# A nanobody against the C-terminal domain of the bacterial RNA polymerase alpha chain

Target, the alpha chain C-terminal domain: MKQSELRDILKLPIANSPLSHELKMVTETLGFHTFSDLLQNRTAYLLNLPGFNQHLIYEYVEFLETNQMGHLIDP

Starting nanobody: QLQLVESGGGLVQAGGSMRLSCAASRNTDFFTVGWHRQAPGKQRELVAKILRKSTAYADSVKGRFTISRDNTKNTVYLQMNSLKVEDTAVYYCAAHDIFTDVTYWGQGTQVTVSS

Here is the predicted structure of the unmutated complex.
């Protein structure tokens, strides 16, 4: 996968992703619209926001890993 | 609490290979586990890290070092090939818990590369 395609994925709306309805609702409610918005935050901080839990963090991490973005977590 | 024990260091000839092991006292699936190194008089630097299956490497070791994980043994490995004298350092295993932001460190293992 080209580097430019990976960066394009980061800018795609979370709402258009194949993530669960619950994760999409939580991120929308909290004002996170793209994966870049999420990655600007430490994972522990996200976990403590209303509506997030370990299950949703697992889904988020797994999605990033599957899309070759797992190394961007908590730089 | 998480305990980390490094092993596998020692003396090796330049051009040689060595594998370091970092054994964890429990599962590290959602830890970013990394190898750091510190040569005398130098700052500690990240060498390689792994979170789940995602890996990243320092530019100085890309193509020569490989980090891997065996979850059945709670162990992370650093395979070091084509070793150079400048790879000589104490290598430390670190595990960063992504849920708590707490980082745990091992005691370090010496790697000495002779010419």
């Amino acid at each position: 996968m080209k580097q430019s395609e990976l960066r394009d994925i980061l800018k795609l709306p979370i709402a258009n992703s194949p993530l669960s309805h619950e994760l999409k609702m939580v991120t929308e409610t909290l004002g996170f619209h793209t994966f870049s918005d999420l990655l600007q935050n430490r994972t522990a901080y996200l976990l403590n926001l209303p509506g997030f839990n370990q299950h949703l963090i697992y889904e988020y991490v797994e999605f990033l890993e599957t899309n070759q973005m797992g190394h961007l977590i908590d730089p | 609490q998480l305990q980390l024990v490094e092993s596998g260091g020692g003396l090796v000839q330049a051009g040689g290979s060595m594998r370091l092991s970092c054994a964890a006292s429990r599962n590290t699936d959602f830890f970013t586990v990394g190898w750091h190194r510190q040569a005398p008089g130098k700052q500690r630097e990240l060498v390689a890290k792994i979170l789940r299956k995602s890996t990243a490497y320092a530019d100085s070791v890309k193509g020569r070092f490989t980090i891997s994980r065996d979850n059945t043994k709670n162990t992370v490995y650093l395979q070091m090939n084509s070793l150079k004298v400048e790879d000589t350092a104490v290598y430390y295993c670190a595990a960063h818990d992504i849920f708590t932001d707490v980082t745990y460190w091992g005691q370090g293992t010496q790697v000495t590369v002779s010419s």

The site is mostly helical. The target offers hydrophobic surface at A44, L47, I57, Y58, V61 and I73, along with the helical glutamates E62 and E65 and the charged loop residues R42 and D74. The nanobody's CDR1 meets target Y58 and V61, CDR2 lies along the target from E62 to I73, and CDR3 reaches from target R42 and D74 across to Y58.

The structures and binding effects described here are plausible, but all are computed and none is measured. Each design is made from the best one so far, the parent sequence, and mutations always refer to the nanobody.

## The CDR1 contact and the CDR3 loop

F30->N/T55->V is far inferior to the starting sequence by the score. In CDR1, F30 rests against target Y58 and V61, while T55 in CDR2 only grazes target H71. The variant cannot be placed reliably, plausibly because a small amide is a poor substitute for a ring on that hydrophobic surface.

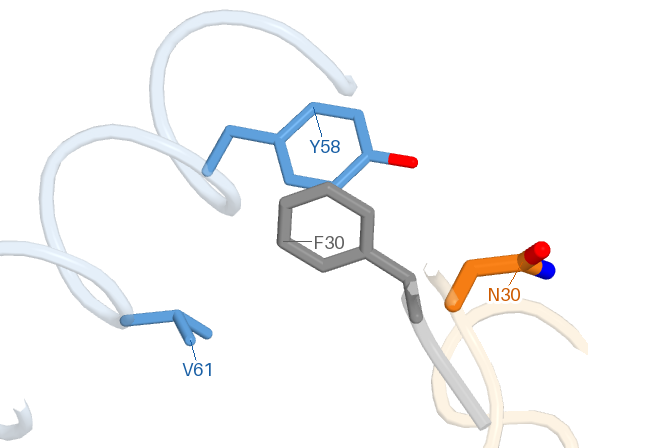
F30->N beside target Y58 and V61, with the old side chain in gray, the new one in orange and target residues in blue. Only one of the repeated predictions is pictured each time, with dashes for its possible hydrogen bonds; the text goes by what most predictions agree on, which may be fewer bonds.

I98->Q/T100->N, both in CDR3, also scores as far inferior. Binder I98 leans on target T43 and makes a backbone-to-backbone hydrogen bond with target A44, which binder T100 just brushes. No dependable pose emerges. Glutamine could make the same backbone bond, so lost hydrophobic packing is a reasonable suspect.

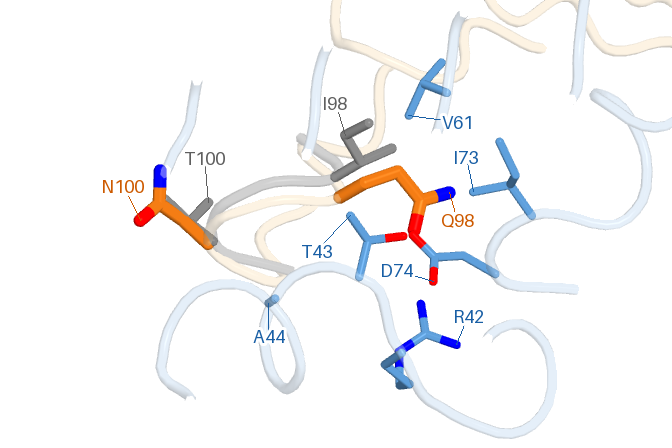
I98->Q/T100->N overlaid on the parent's pose, near target T43, A44, V61 and I73.

With K53->N/F99->N, the design is far inferior by the score. K53 in CDR2 contacts target E65 and hydrogen-bonds to it through the backbone, while F99 in CDR3 nestles among target L47, Q54, I57 and Y58. Asparagine would cover little of that largely nonpolar patch, which may be why the binding mode becomes uncertain.

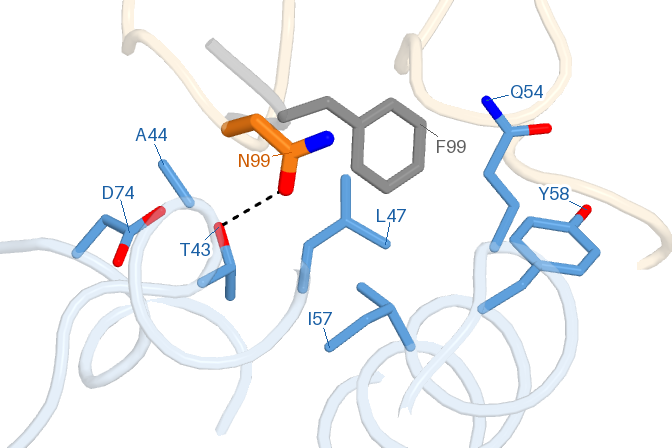
F99->N among target L47, Q54, I57 and Y58.

The score puts L51->V/F99->S far below the parent sequence too. It shortens the CDR2 leucine that touches target I73 and swaps the ring of binder F99 for a small hydroxyl side chain. Both mutations remove hydrophobic surface, and without a trustworthy pose either could be responsible.

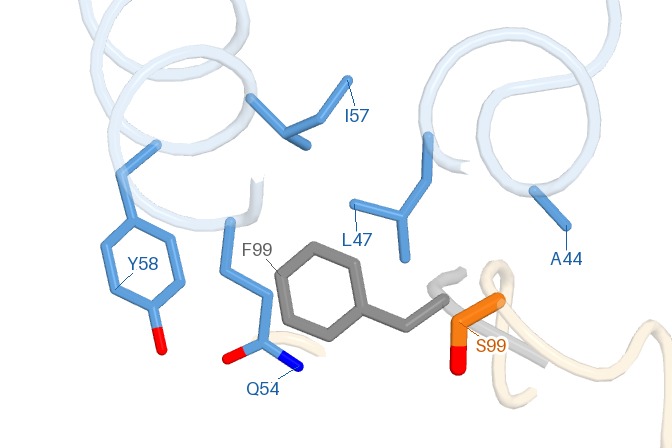
F99->S overlaid on the parent's pose, facing target L47, Q54, I57 and Y58.

F30->I/D101->Y proves far inferior by the score. D101 in CDR3 lies against target R42 and A44 and forms a salt bridge with the arginine, although it also sits near the like charge of target D74. Tyrosine would remove both the repulsion and the salt bridge, while isoleucine takes away the CDR1 ring. The complex is no longer modelled with confidence.

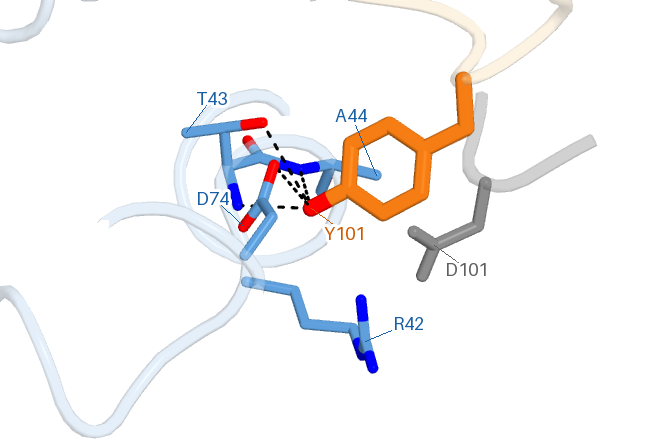
D101->Y near target R42, A44 and D74.

I98->L/F99->L is superior by the score and becomes the parent sequence. Binder L98 keeps the contact with target T43 and the backbone bond to A44, and now also reaches target V61, I73 and D74. Binder L99 holds on to target L47, Q54 and Y58 but loses I57, and binder L51 picks up target G70. Moving the branch point of residue 98 farther from the backbone seems to improve its fit, though neither leucine is tested alone.

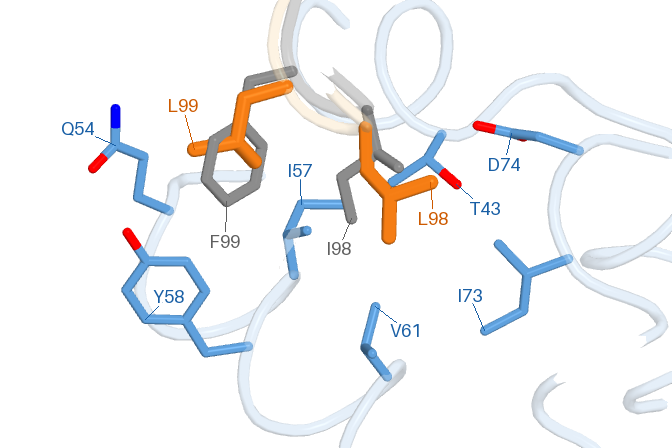
I98->L/F99->L with target T43, Q54, Y58, V61 and I73.

## CDR2 and CDR3 around the target's acidic residues

Against this new parent, K53->Y/H96->W scores as inferior. Binder Y53 keeps the backbone bond to target E65 and adds packing there. H96 in CDR3 hydrogen-bonds to target R42 and touches D74, whereas tryptophan merely rests on R42. Elsewhere, binder L51 trades target G70 for E65, and binder R52 gains a backbone bond to E65. These additions apparently fail to offset the losses.

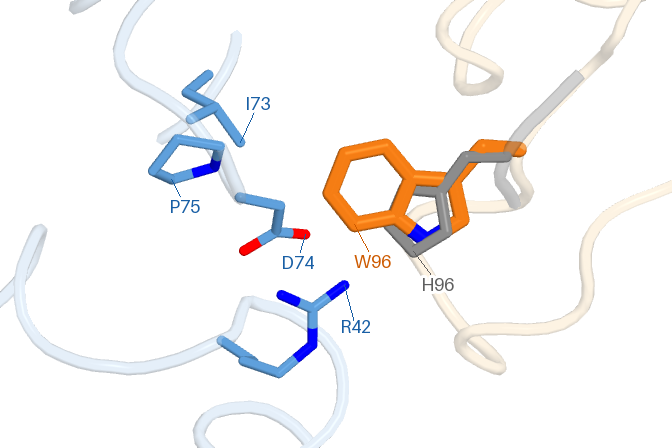
H96->W beside target R42, I73 and D74.

K53->G/L99->R gives a design far inferior by the score, with no reliable placement. Arginine brings a charge to where leucine meets target L47, Q54 and Y58, and burying it would be costly. Glycine could still form the backbone bond to target E65, but may loosen CDR2.

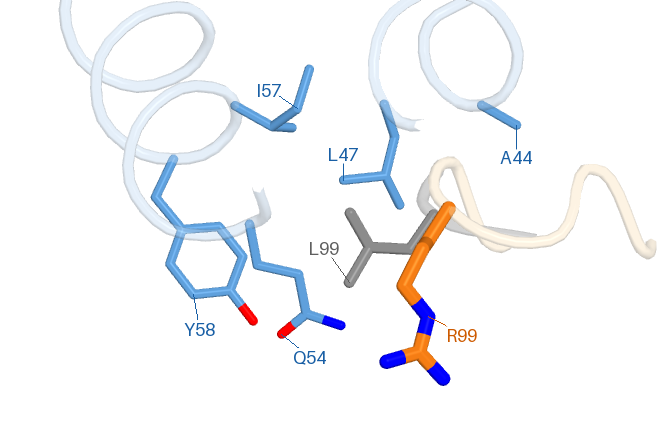
L99->R overlaid on the parent's pose, among target L47, Q54, I57 and Y58.

By the score, H96->Y/L98->S is likewise far inferior. Serine is too short and polar to reproduce leucine's packing against target T43, V61, I73 and D74, and tyrosine replaces the histidine bonded to target R42. Either could account for the unsettled pose.

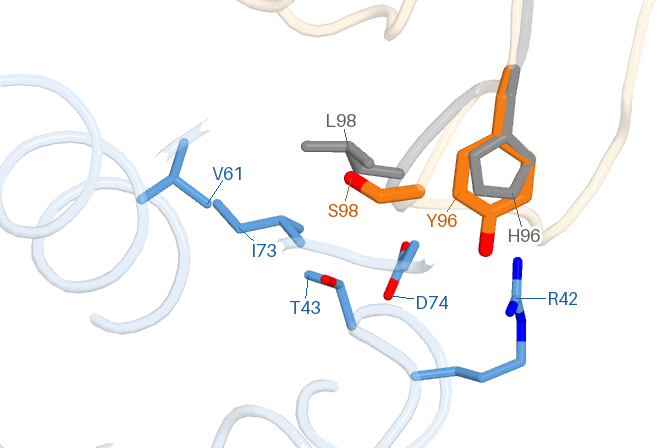
H96->Y/L98->S overlaid on the parent's pose, with target R42, T43, V61, I73 and D74.

R52->Y/L99->D comes out far inferior by the score. R52 in CDR2 forms a salt bridge with target E62 and lies against E65. Tyrosine cannot supply that charge, and aspartate would put a carboxylate on the patch around target L47 and Y58. Both look unfavorable, and no convincing complex is predicted.

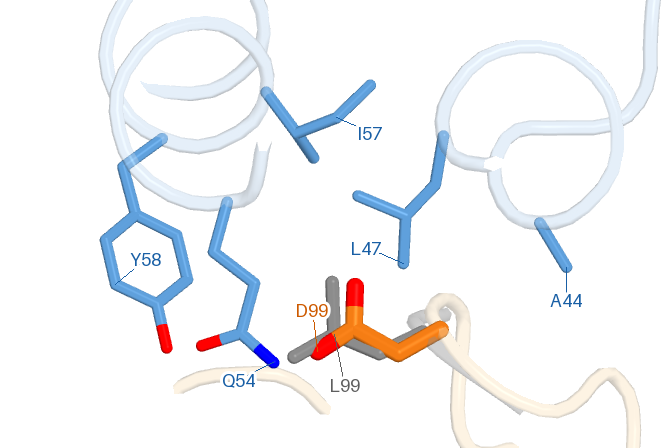
L99->D overlaid on the parent's pose, next to target L47, Q54, I57 and Y58.

K53->N/T100->F also scores as far inferior. Binder N53 retains the backbone bond to target E65, and F100 skims target A44 just as threonine does. Binder H96 loses its packing with target D74, while binder L98 exchanges packing against target T43 for a backbone hydrogen bond. These modest shifts do not explain so large a drop.

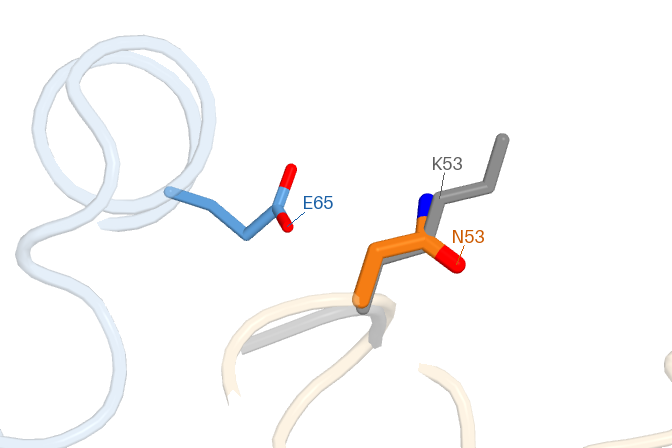
K53->N beside target E65.

The pair T55->N/L98->G is far inferior by the score. Binder T55 hardly engages target H71, so suspicion falls mainly on glycine, which deletes the side chain spanning target T43, V61, I73 and D74 and makes CDR3 more flexible. The variant's position on the target is unresolved.

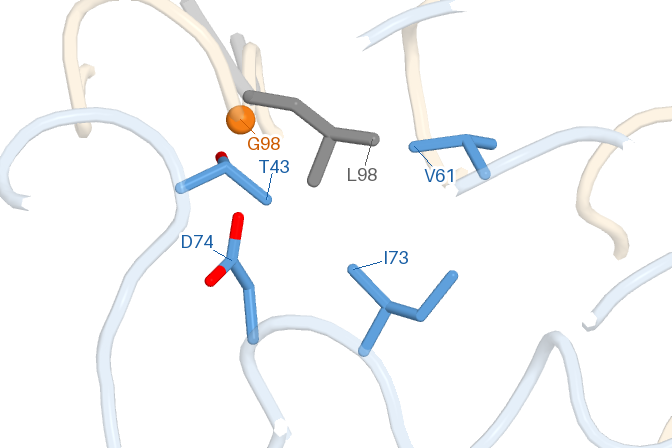
L98->G with target T43, V61, I73 and D74.

## CDR1 and the helix bearing Y58, V61 and E62

F30->Y/F31->M is superior by the score, and both mutations are carried forward. Binder Y30 preserves the ring contacts with target Y58 and V61 and adds a hydrogen bond to target E62, against which binder R52 now packs as well. Tyrosine seems well suited to this boundary between nonpolar and acidic surface. Binder residue 31 makes no consistent target contact before or after, though an indirect contribution remains possible.

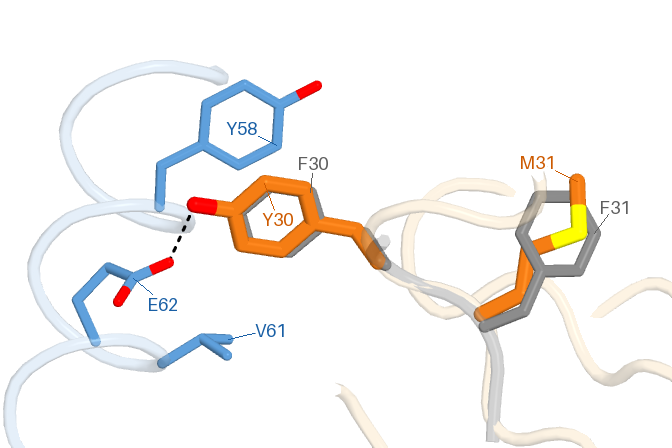
F30->Y/F31->M with target Y58, V61 and E62.

Y30->H/K53->R scores as far inferior to that parent. Histidine keeps target Y58 but loses V61 and the hydrogen bond to E62. Binder R53 retains the backbone bond to target E65 and gains a salt bridge with E62, while binder R52 stops packing on that glutamate. The new charge pair apparently cannot make up for what the smaller ring gives away.

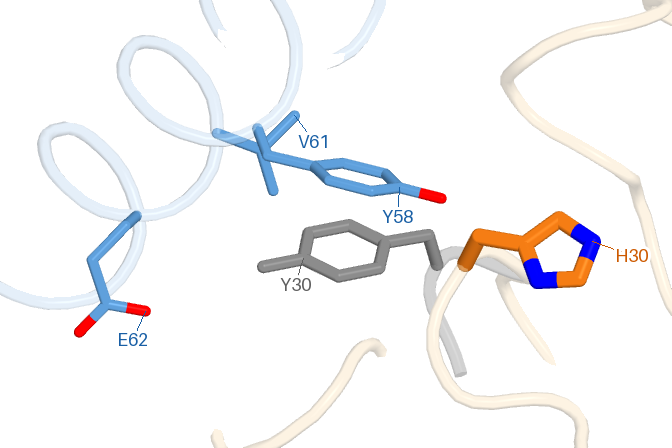
Y30->H facing target Y58, V61 and E62.

For Y30->W/L98->V, the result is again far inferior by the score. Tryptophan covers target Y58, V61 and E62 but lacks the hydrogen bond. Valine makes backbone bonds to target T43 and A44, yet loses all of leucine's packing. Binder R52 also loses its packing against target E62. Binder D101 no longer sits close to the like charge of target D74, but any relief seems outweighed.

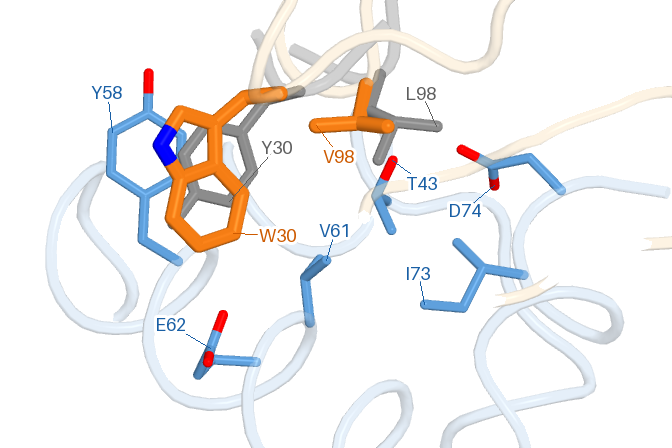
Y30->W/L98->V with target T43, Y58, V61, E62 and I73.

## The edge of the site at H71

A56->Y/D97->E is superior by the score and is kept. In CDR2, alanine scarcely reaches target H71, whereas tyrosine packs against it. Residue 97 in CDR3 has no persistent target contact as either acid. Meanwhile binder L51 loses target I73, binder H96 loses its hydrogen bond to target R42, and binder L98 loses target D74. The added aromatic contact is the most visible explanation for the gain, but the two mutations are not separated.

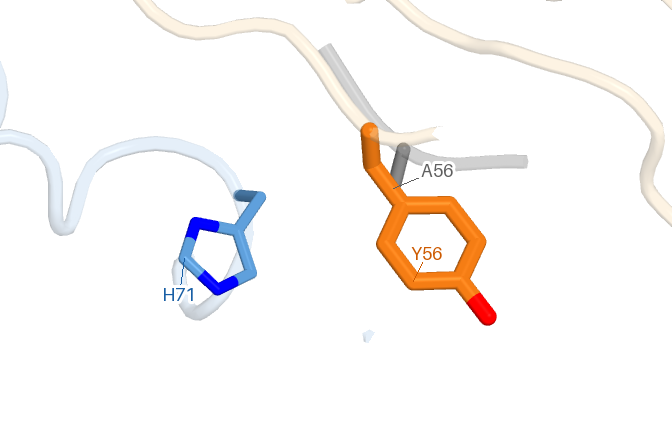
A56->Y beside target H71.

## The whole interface

The best design overall carries F30->Y/F31->M/A56->Y/D97->E/I98->L/F99->L. It is far superior to the start by the score, and its interface is predicted with confidence.

Final nanobody: QLQLVESGGGLVQAGGSMRLSCAASRNTDYMTVGWHRQAPGKQRELVAKILRKSTYYADSVKGRFTISRDNTKNTVYLQMNSLKVEDTAVYYCAAHELLTDVTYWGQGTQVTVSS

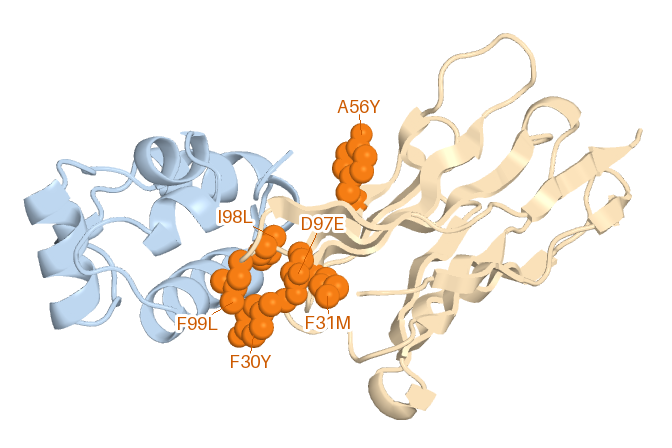
The final complex, with the target in pale blue, the binder in pale orange and side chains that differ from the start as orange spheres.

The predictions favor a hydrophobic pair in CDR3. In the final model, binder L98 packs against target T43, V61 and I73 while its backbone bonds to A44, and binder L99 covers target L47, Q54, Y58 and, once again, I57. They also favor tyrosine at binder position 30, where it combines ring packing with a hydrogen bond to target E62, and at position 56, against target H71.

Polar contacts surround this core. Binder R52 pairs with target E62, binder D101 pairs with target R42, and binder H96 now hydrogen-bonds to target D74. The CDR2 backbone from R52 to S54 bonds to target E65, while binder K49 and S54 bond to the target backbone at H71 and G70, respectively.

Because the mutations come in pairs, lessons about single positions remain inferences. With that caution, the predictions disfavor polar or charged residues at binder position 99, polar or shorter ones at 98, and the replacements tried for phenylalanine or tyrosine at 30. Designs that alter binder K53 or T100, put a larger aromatic at 96, or remove the charge at 52 or 101 are also inferior. What fares best is close hydrophobic packing with the surrounding salt bridges left intact.